# Pairing a minibinder with a strand edge of a DUF4189 protein

An exposed β-strand offers hydrogen bonds that almost any extended backbone could satisfy, so a binder must find its specificity in the surrounding side chains. On the DUF4189 domain-containing protein of Mycobacterium sp. NBC_00419, such a strand lies beside a helix bearing both nonpolar and charged residues. All structures and outcomes described here are computational predictions, untested by experiment.

Target sequence: MHRIVAAKFGAPASVVMMWSVAPPFAHASPEDPYGNDWVAMAVAPTAPGTPMSYGLAGTQEEAVGIAMDLCTKGSAGHPCYVVSTIEYGCVAAAINERTGAFTGGRGPDETSAIQEAADRRLLDADPEGFNVAGVQCSIPLTPPQ

Starting 72-residue minibinder: MSREPLRRFHITVETPKMSAEVFRDIKRLVYAEIPELKNVKLGFLARRVRDPDNPNLWRVTVDVYDADYRPR

The predicted pose of the binder on its target:
Amino acid sequence: MHRIVAAKFGAPASVVMMWSVAPPFAHASPEDPYGNDWVAMAVAPTAPGTPMSYGLAGTQEEAVGIAMDLCTKGSAGHPCYVVSTIEYGCVAAAINERTGAFTGGRGPDETSAIQEAADRRLLDADPEGFNVAGVQCSIPLTPPQ
Amino acid sequence: MSREPLRRFHITVETPKMSAEVFRDIKRLVYAEIPELKNVKLGFLARRVRDPDNPNLWRVTVDVYDADYRPR
Repeated sequence: MHRIVAAKFGAPASVVMMWSVAPPFAHASPEDPYGNDWVAMAVAPTAPGTPMSYGLAGTQEEAVGIAMDLCTKGSAGHPCYVVSTIEYGCVAAAINERTGAFTGGRGPDETSAIQEAADRRLLDADPEGFNVAGVQCSIPLTPPQ
Repeated sequence: MSREPLRRFHITVETPKMSAEVFRDIKRLVYAEIPELKNVKLGFLARRVRDPDNPNLWRVTVDVYDADYRPR
């Protein structure tokens, strides 16, 4: 099955796994051959494990379709919602796992997307129950000249 | 969309938030392992639970899908 990365590593059990297997940087020119200018995020906030899905594509419609299809796959019949979309930028979600409420954010970078999702939770009846749950960005992050 | 994930990653993090750099690294690992996937769209499905042994940590599973796959 998929015992590729984590099996028999001797490293401490922090977040070190992903960092220690980062590949050596190859020249990735041009910027990214897969043309993923749009990113979309969807969530099933009431489903077990709080599935969060991301679609990366050249159009908004495709990115949303990918995210919603994957959310549906993981939702165990719970409803899925589009959280946010952006061309050339990042999307984020904050989720209250106790209530199933969620907020979305977007911006030109991770920090701004996260800040918007966090700020929007303040309109909810239980803002302290929210946690920022995910961030994903398009590639490239900014439009070419 | 492929029916089964191309790859599944298991990640432990201190925050429920997964950074964009982690997703970028996952993409690079997939493309290095399966070079024929260059120029295809990918989808990600993430699920998380608190680590039962350390409640300050989260265990995240990320499934990666071929978003261009079309069954015939």

The binder's second strand pairs through Phe44 and Ala46 with target Tyr54 and Met52. Binder Leu45 rests against Leu70 of the target helix, and binder Lys41 forms a salt bridge with target Glu62. The binder's first helix and the loop before it cover a flank around target Glu110 and Val135. Each design adds mutations to the template, the best binder so far, which is initially the starting sequence.

## The margins of the paired strands

Lys17Gln/Leu29Arg/Ala67Arg is predicted to impair binding. In the binder's loop, Gln17 keeps the lysine's contact with target Val132 but loses Val135. Binder Arg29 finds no steady partner, and Arg67 lies against target Ile66 as the alanine does, possibly a poor setting for a charge.

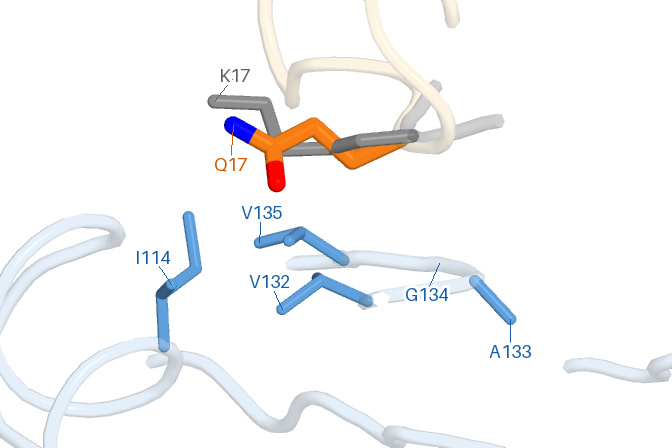
Lys17Gln, with the old side chain gray, the new one orange and target residues, including Val132 and Val135, blue. Dashes in these pictures mark polar contacts in a single prediction; only those that persist from model to model count as bonds in the text.

Leu29His/Lys41Glu/Arg48Lys also ranks lower than the template. Binder Glu41 places a carboxylate beside target Glu62, turning a salt bridge into a likely repulsion. At the other end of the strand, binder Lys48 still pairs with target Glu97 but loses the arginine's packing against Met52 and Ala133. Binder His29 makes no lasting contact.

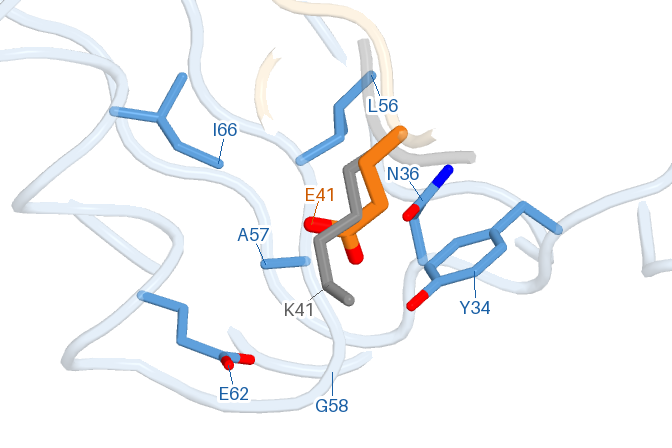
Lys41Glu with target Leu56, Ala57 and Glu62.

Predicted binding is reduced by Val13Met/Tyr31Val/Val40Tyr. Shortening Tyr31 in the binder helix removes its contact with target Tyr34, and the new tyrosine at loop position 40 only grazes that ring. Binder position 13 stays outside the interface, so the lost aromatic packing is a plausible cause.

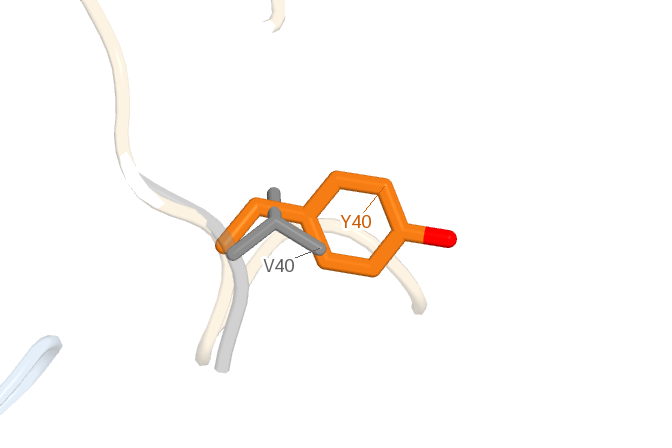
Val40Tyr, with no target residue near enough to be drawn.

Ala20Pro/Asn39Ala/Gly43Lys is predicted to be deleterious. Proline has no amide hydrogen, and binder position 20 loses its backbone hydrogen bond to target Glu110, meeting Ile114 and Val132 instead. Binder Ala39 has no steady partner. Lys43 in the binder strand reaches target Ile66, while the binder's N-terminus loses contacts with that helix.

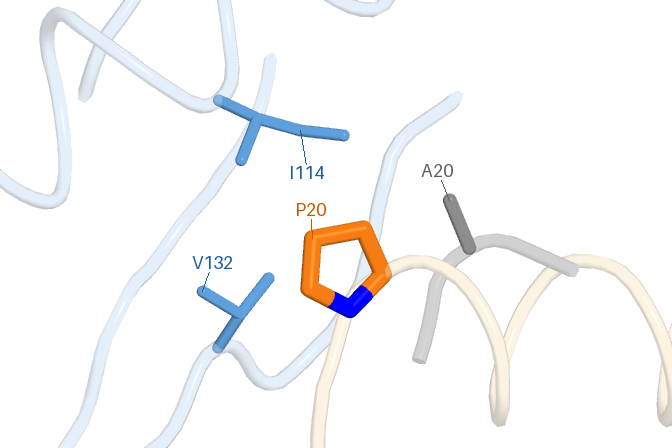
Ala20Pro with target Ile114 and Val132, the old binder overlaid on the new pose.

Met1Phe/Arg8Leu/Ala46Leu is predicted to be neutral. Binder Leu46 retains its backbone pairing with target Met52 and adds packing against Tyr54, while binder Leu8 engages target Gly10 and Trp19. Binder Phe1, however, loses the methionine's contacts with target Ile66 and Leu70. The gains and losses may cancel, and the template is retained.

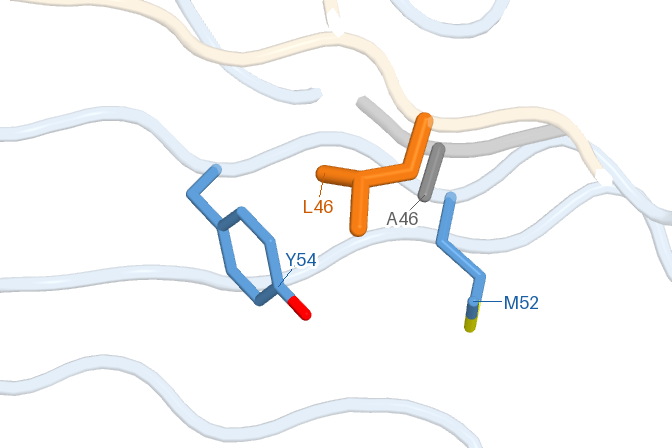
Ala46Leu with target Met52 and Tyr54, the old binder overlaid on the new pose.

## The central strand and neighbouring helices

Arg28Met/Leu45Asn/Arg47Gln ranks far lower. The binder cannot be placed reliably, so there are no new contacts to interpret. In the template, Leu45 meets target Ser53 and Leu70, binder Arg47 lies against target Pro51, and binder Arg28 is peripheral. A polar asparagine may be poorly suited to the surface at target Leu70.

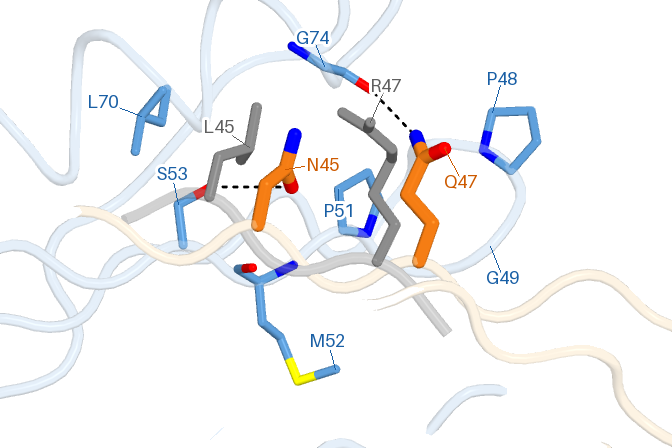
Leu45Asn and Arg47Gln with target Pro51, Ser53 and Leu70.

With Arg3Pro/Ser19Ala/Arg48Leu, predicted binding is essentially unchanged. Binder Leu48 keeps the backbone bond to target Gly49 while giving up the salt bridge to Glu97. Binder Pro3 loses a hydrogen bond to target Lys73, and binder Ala19 makes no steady contact. The lost bonds appear dispensable, although a new bridge from binder Arg24 to target Glu110 may compensate.

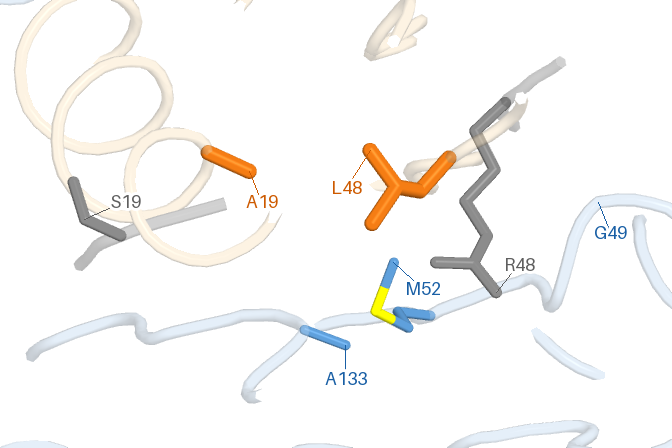
Arg48Leu and Ser19Ala with target Gly49, Met52 and Ala133, the old binder overlaid on the new pose.

Met18Leu/Lys27Arg/Leu45Gly is predicted to impair binding. Glycine removes the side chain that meets target Leu70 and is also a poor strand former. The binder adopts a different pose, in which its Leu18 backbone bonds to target Gln136 instead of Val135, and its position 27 exchanges a salt bridge with target Asp32 for a hydrogen bond to Asn36.

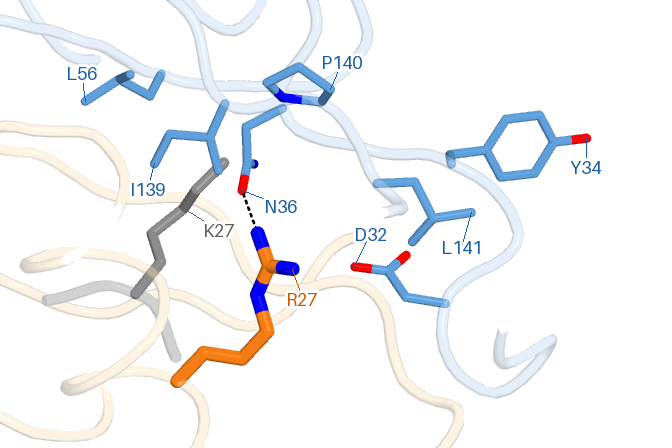
Lys27Arg with target Asp32, Tyr34 and Asn36.

Lys17Gly/Lys41Arg/Leu45Ala is predicted to be strongly deleterious. Binder Arg41 preserves the bridge to target Glu62, and binder Gly17 trades packing for a backbone bond to target Val132. Binder Ala45 only brushes target Leu70, while the adjacent Phe44 loses target Leu56. Together with the asparagine and glycine variants, this suggests that position 45 needs nonpolar bulk.

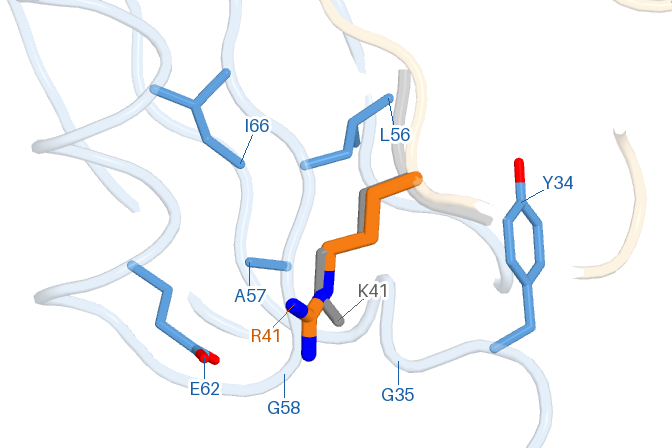
Lys41Arg with target Ala57 and Glu62, the old binder overlaid on the new pose.

Predicted binding is greatly reduced by Arg24Trp/Lys27Val/Gly43Val. The binder docks differently, with its helix residues Trp24 and Val27 both against target Leu141 and its Val43 against target Leu56. The salt bridge from position 27 to target Asp32 is gone. The added hydrophobic surface thus finds partners, but apparently at the expense of the original arrangement.

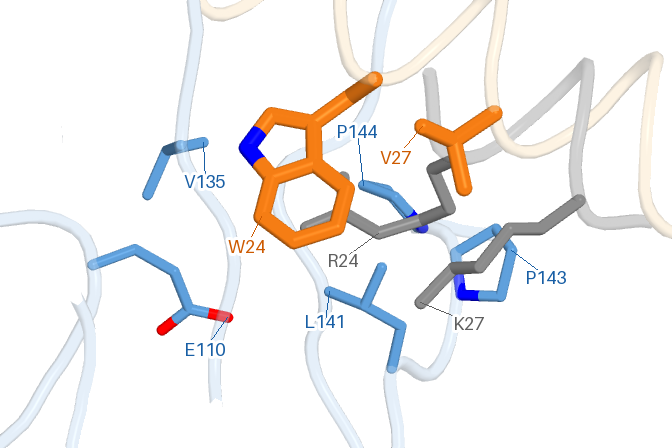
Arg24Trp and Lys27Val with target Glu110, Val135 and Leu141, the old binder overlaid on the new pose.

Arg3Tyr/Leu45Phe/Ala67Met ranks about level with the template. Binder Phe45 keeps the contact with target Leu70 and extends to Pro51, Cys71 and Gly74, consistent with room for a large nonpolar group. Binder Tyr3 and Met67 also reach target Leu70. On the flank, backbone hydrogen bonds to target Val135 and Glu110 are lost, perhaps offsetting the extra packing.

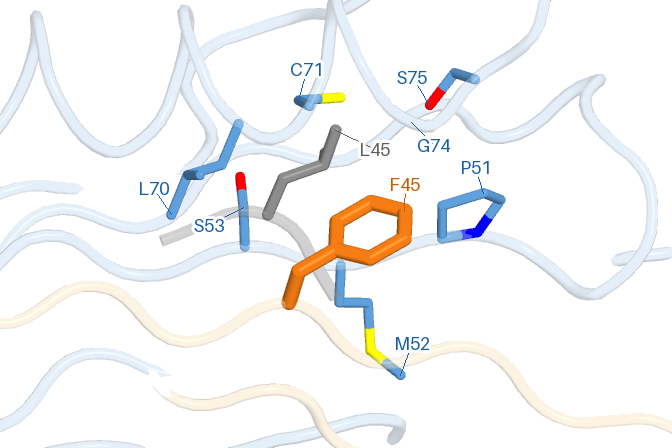
Leu45Phe with target Pro51, Leu70, Cys71 and Gly74.

## The outer strands and flanking loop

Thr12Val/Asn39Ala/Tyr65Val is predicted to be neutral. Val12, in the binder's first strand, pairs with target Val5 and Ala6, whereas the threonine hardly meets the target. In the binder's third strand, Val65 keeps target Leu70 but loses Lys73, and binder position 39 remains marginal. Engaging the target's N-terminal segment brings no net gain here.

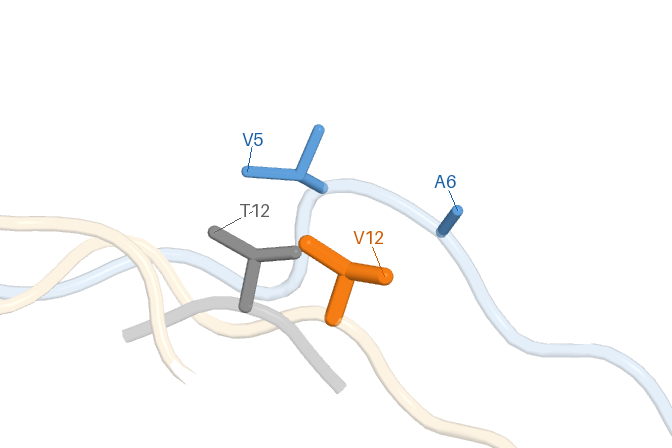
Thr12Val with target Val5 and Ala6, the old binder overlaid on the new pose.

Lys17Gln/Ser19Pro/Ala67Pro is predicted to improve binding, and this design becomes the template. The new residues add little directly: binder Gln17 and Pro19 only skim the target, and Pro67 keeps the contact with target Ile66. The flank rearranges, with binder Met18 giving up its backbone bond to target Val135 and settling against Thr50 and Ala133. The prolines may help by stiffening their loops, but no mutation is tested alone and the contacts do not clearly explain the gain.

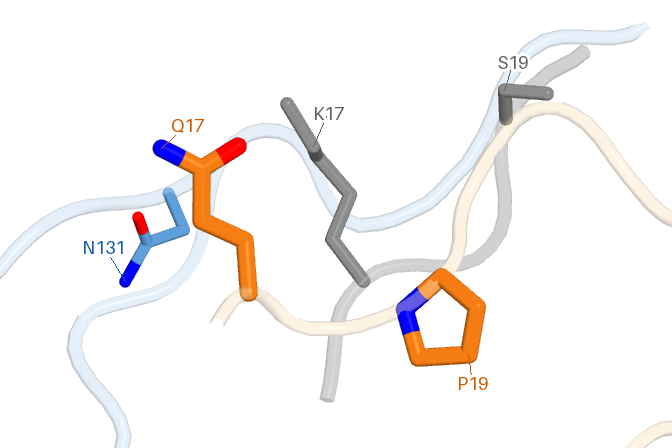
Lys17Gln and Ser19Pro with target Asn131, the old binder overlaid on the new pose.

Against the new template, Met18His/Arg24Asn/Leu42Trp leaves predicted binding about the same. Binder His18 moves to target Asn131 and Val132, and binder Asn24 replaces a salt bridge to target Glu110 with a hydrogen bond. Binder Trp42 maintains backbone pairing with target Leu56 and also packs against it. These positions seem tolerant, but the mutations are not carried forward.

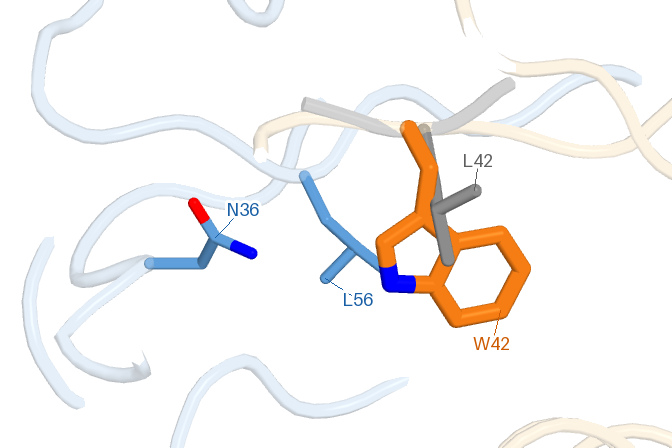
Leu42Trp with target Asn36 and Leu56, the old binder overlaid on the new pose.

## Charged residues around the strand edge

Arg24Glu/Gly43Asp/Arg47Phe is predicted to impair binding severely. No reliable pose emerges, so any explanation rests on the template. There, binder Glu24 would face the like charge of target Glu110, and binder Asp43 would bring a carboxylate near target Ile66 and Leu70. Replacing the arginine that lies against target Pro51 may also contribute.

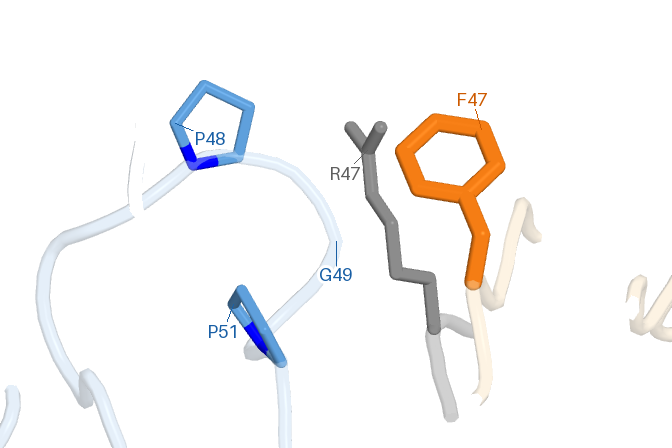
Arg47Phe with target Pro48, Gly49 and Pro51, the variant overlaid on the template's pose.

Arg8Gln/Gln17Arg/Lys41Glu likewise ranks far lower. Binder Glu41 loses the bridge to target Glu62 and lies against Asn36 and Leu56, while the shifted pose brings binder Glu21 close to target Glu110. Binder Arg17 gains target Val132, and binder Gln8 has no steady partner. Charge reversal at position 41 is again a likely liability.

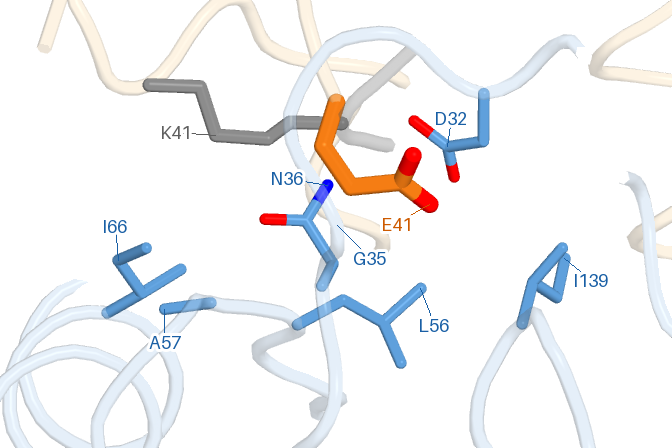
Lys41Glu with target Asn36, Leu56 and Ala57.

Ile34Leu/Lys41Ala/Arg48Lys is predicted to be deleterious. Binder Ala41 cannot bridge to target Glu62, suggesting that losing the positive charge is costly even without repulsion. That reading is not isolated, since binder Lys48 also trades contacts with target Thr50, Met52 and Ala133 for a bridge to Glu97. Binder position 34 stays outside the interface.

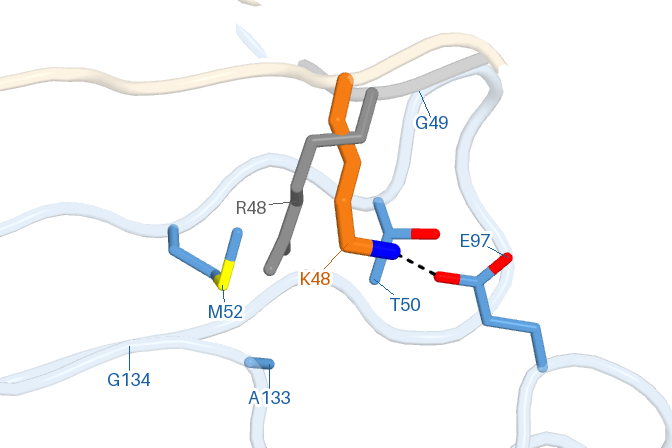
Arg48Lys with target Thr50, Met52, Glu97 and Ala133.

Lys41Arg/Arg48Pro/Asp63Glu ranks higher and becomes the template. Binder Arg41 retains the bridge to target Glu62 and now packs against it too. In the binder's third strand, Glu63 reaches target Leu70 and forms a salt bridge with Lys73, where the shorter aspartate has no steady contact. Binder Pro48 loses the arginine's hydrogen bonds and simply rests against target Gly49. Pairing with both charges on the target helix plausibly outweighs that loss, though the individual contributions are unresolved.

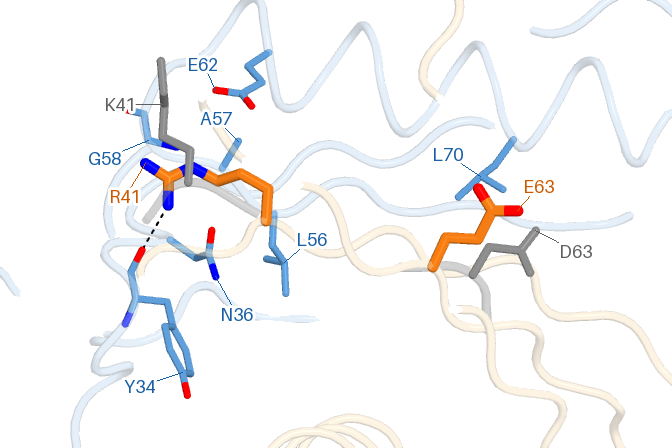
Lys41Arg and Asp63Glu with target Ala57, Glu62 and Leu70, the old binder overlaid on the new pose.

## The interface as a whole

The best design overall combines Lys17Gln/Ser19Pro/Ala67Pro with Lys41Arg/Arg48Pro/Asp63Glu. It ranks far above the starting binder, and its interface is predicted with confidence.

Final sequence: MSREPLRRFHITVETPQMPAEVFRDIKRLVYAEIPELKNVRLGFLARPVRDPDNPNLWRVTVEVYDPDYRPR

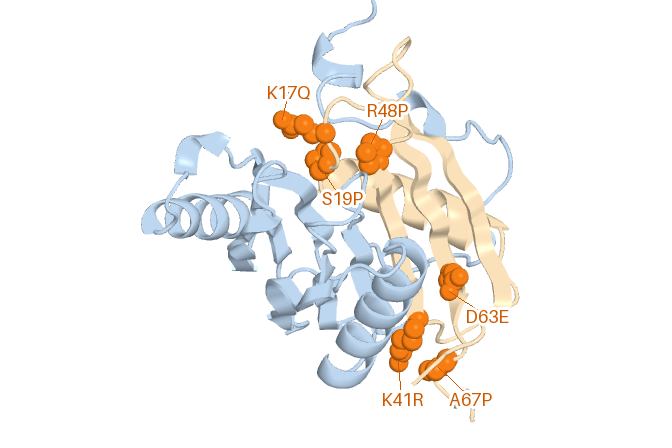
The final complex, with the target pale blue, the binder pale orange and side chains that differ from the start as orange spheres.

The predictions favor a binder strand whose positions 42, 44 and 46 pair with the backbone of target Leu56, Tyr54 and Met52, with binder Phe44 packed against the first two. Facing the target helix, they favor a large nonpolar residue at binder position 45, leucine or phenylalanine, against target Leu70, and lysine or arginine at binder position 41 for target Glu62. The best design adds a glutamate at position 63 for target Lys73 and loop prolines at positions 19 and 67. On the flank it retains Phe23, against target Tyr54 and Val135, and a lysine at position 27 that hydrogen bonds to target Gln136. Binder position 48 need not be charged.

Because the mutations come in groups, the features to avoid are inferred from recurring patterns. Designs rank lower whenever binder position 41 loses its positive charge, position 45 becomes small or polar, or binder Gly43, Lys27 or Arg47 is replaced. Extra hydrophobic contact does not by itself ensure better predicted binding, which appears to depend on preserving the strand pairing and matching the charges beside it.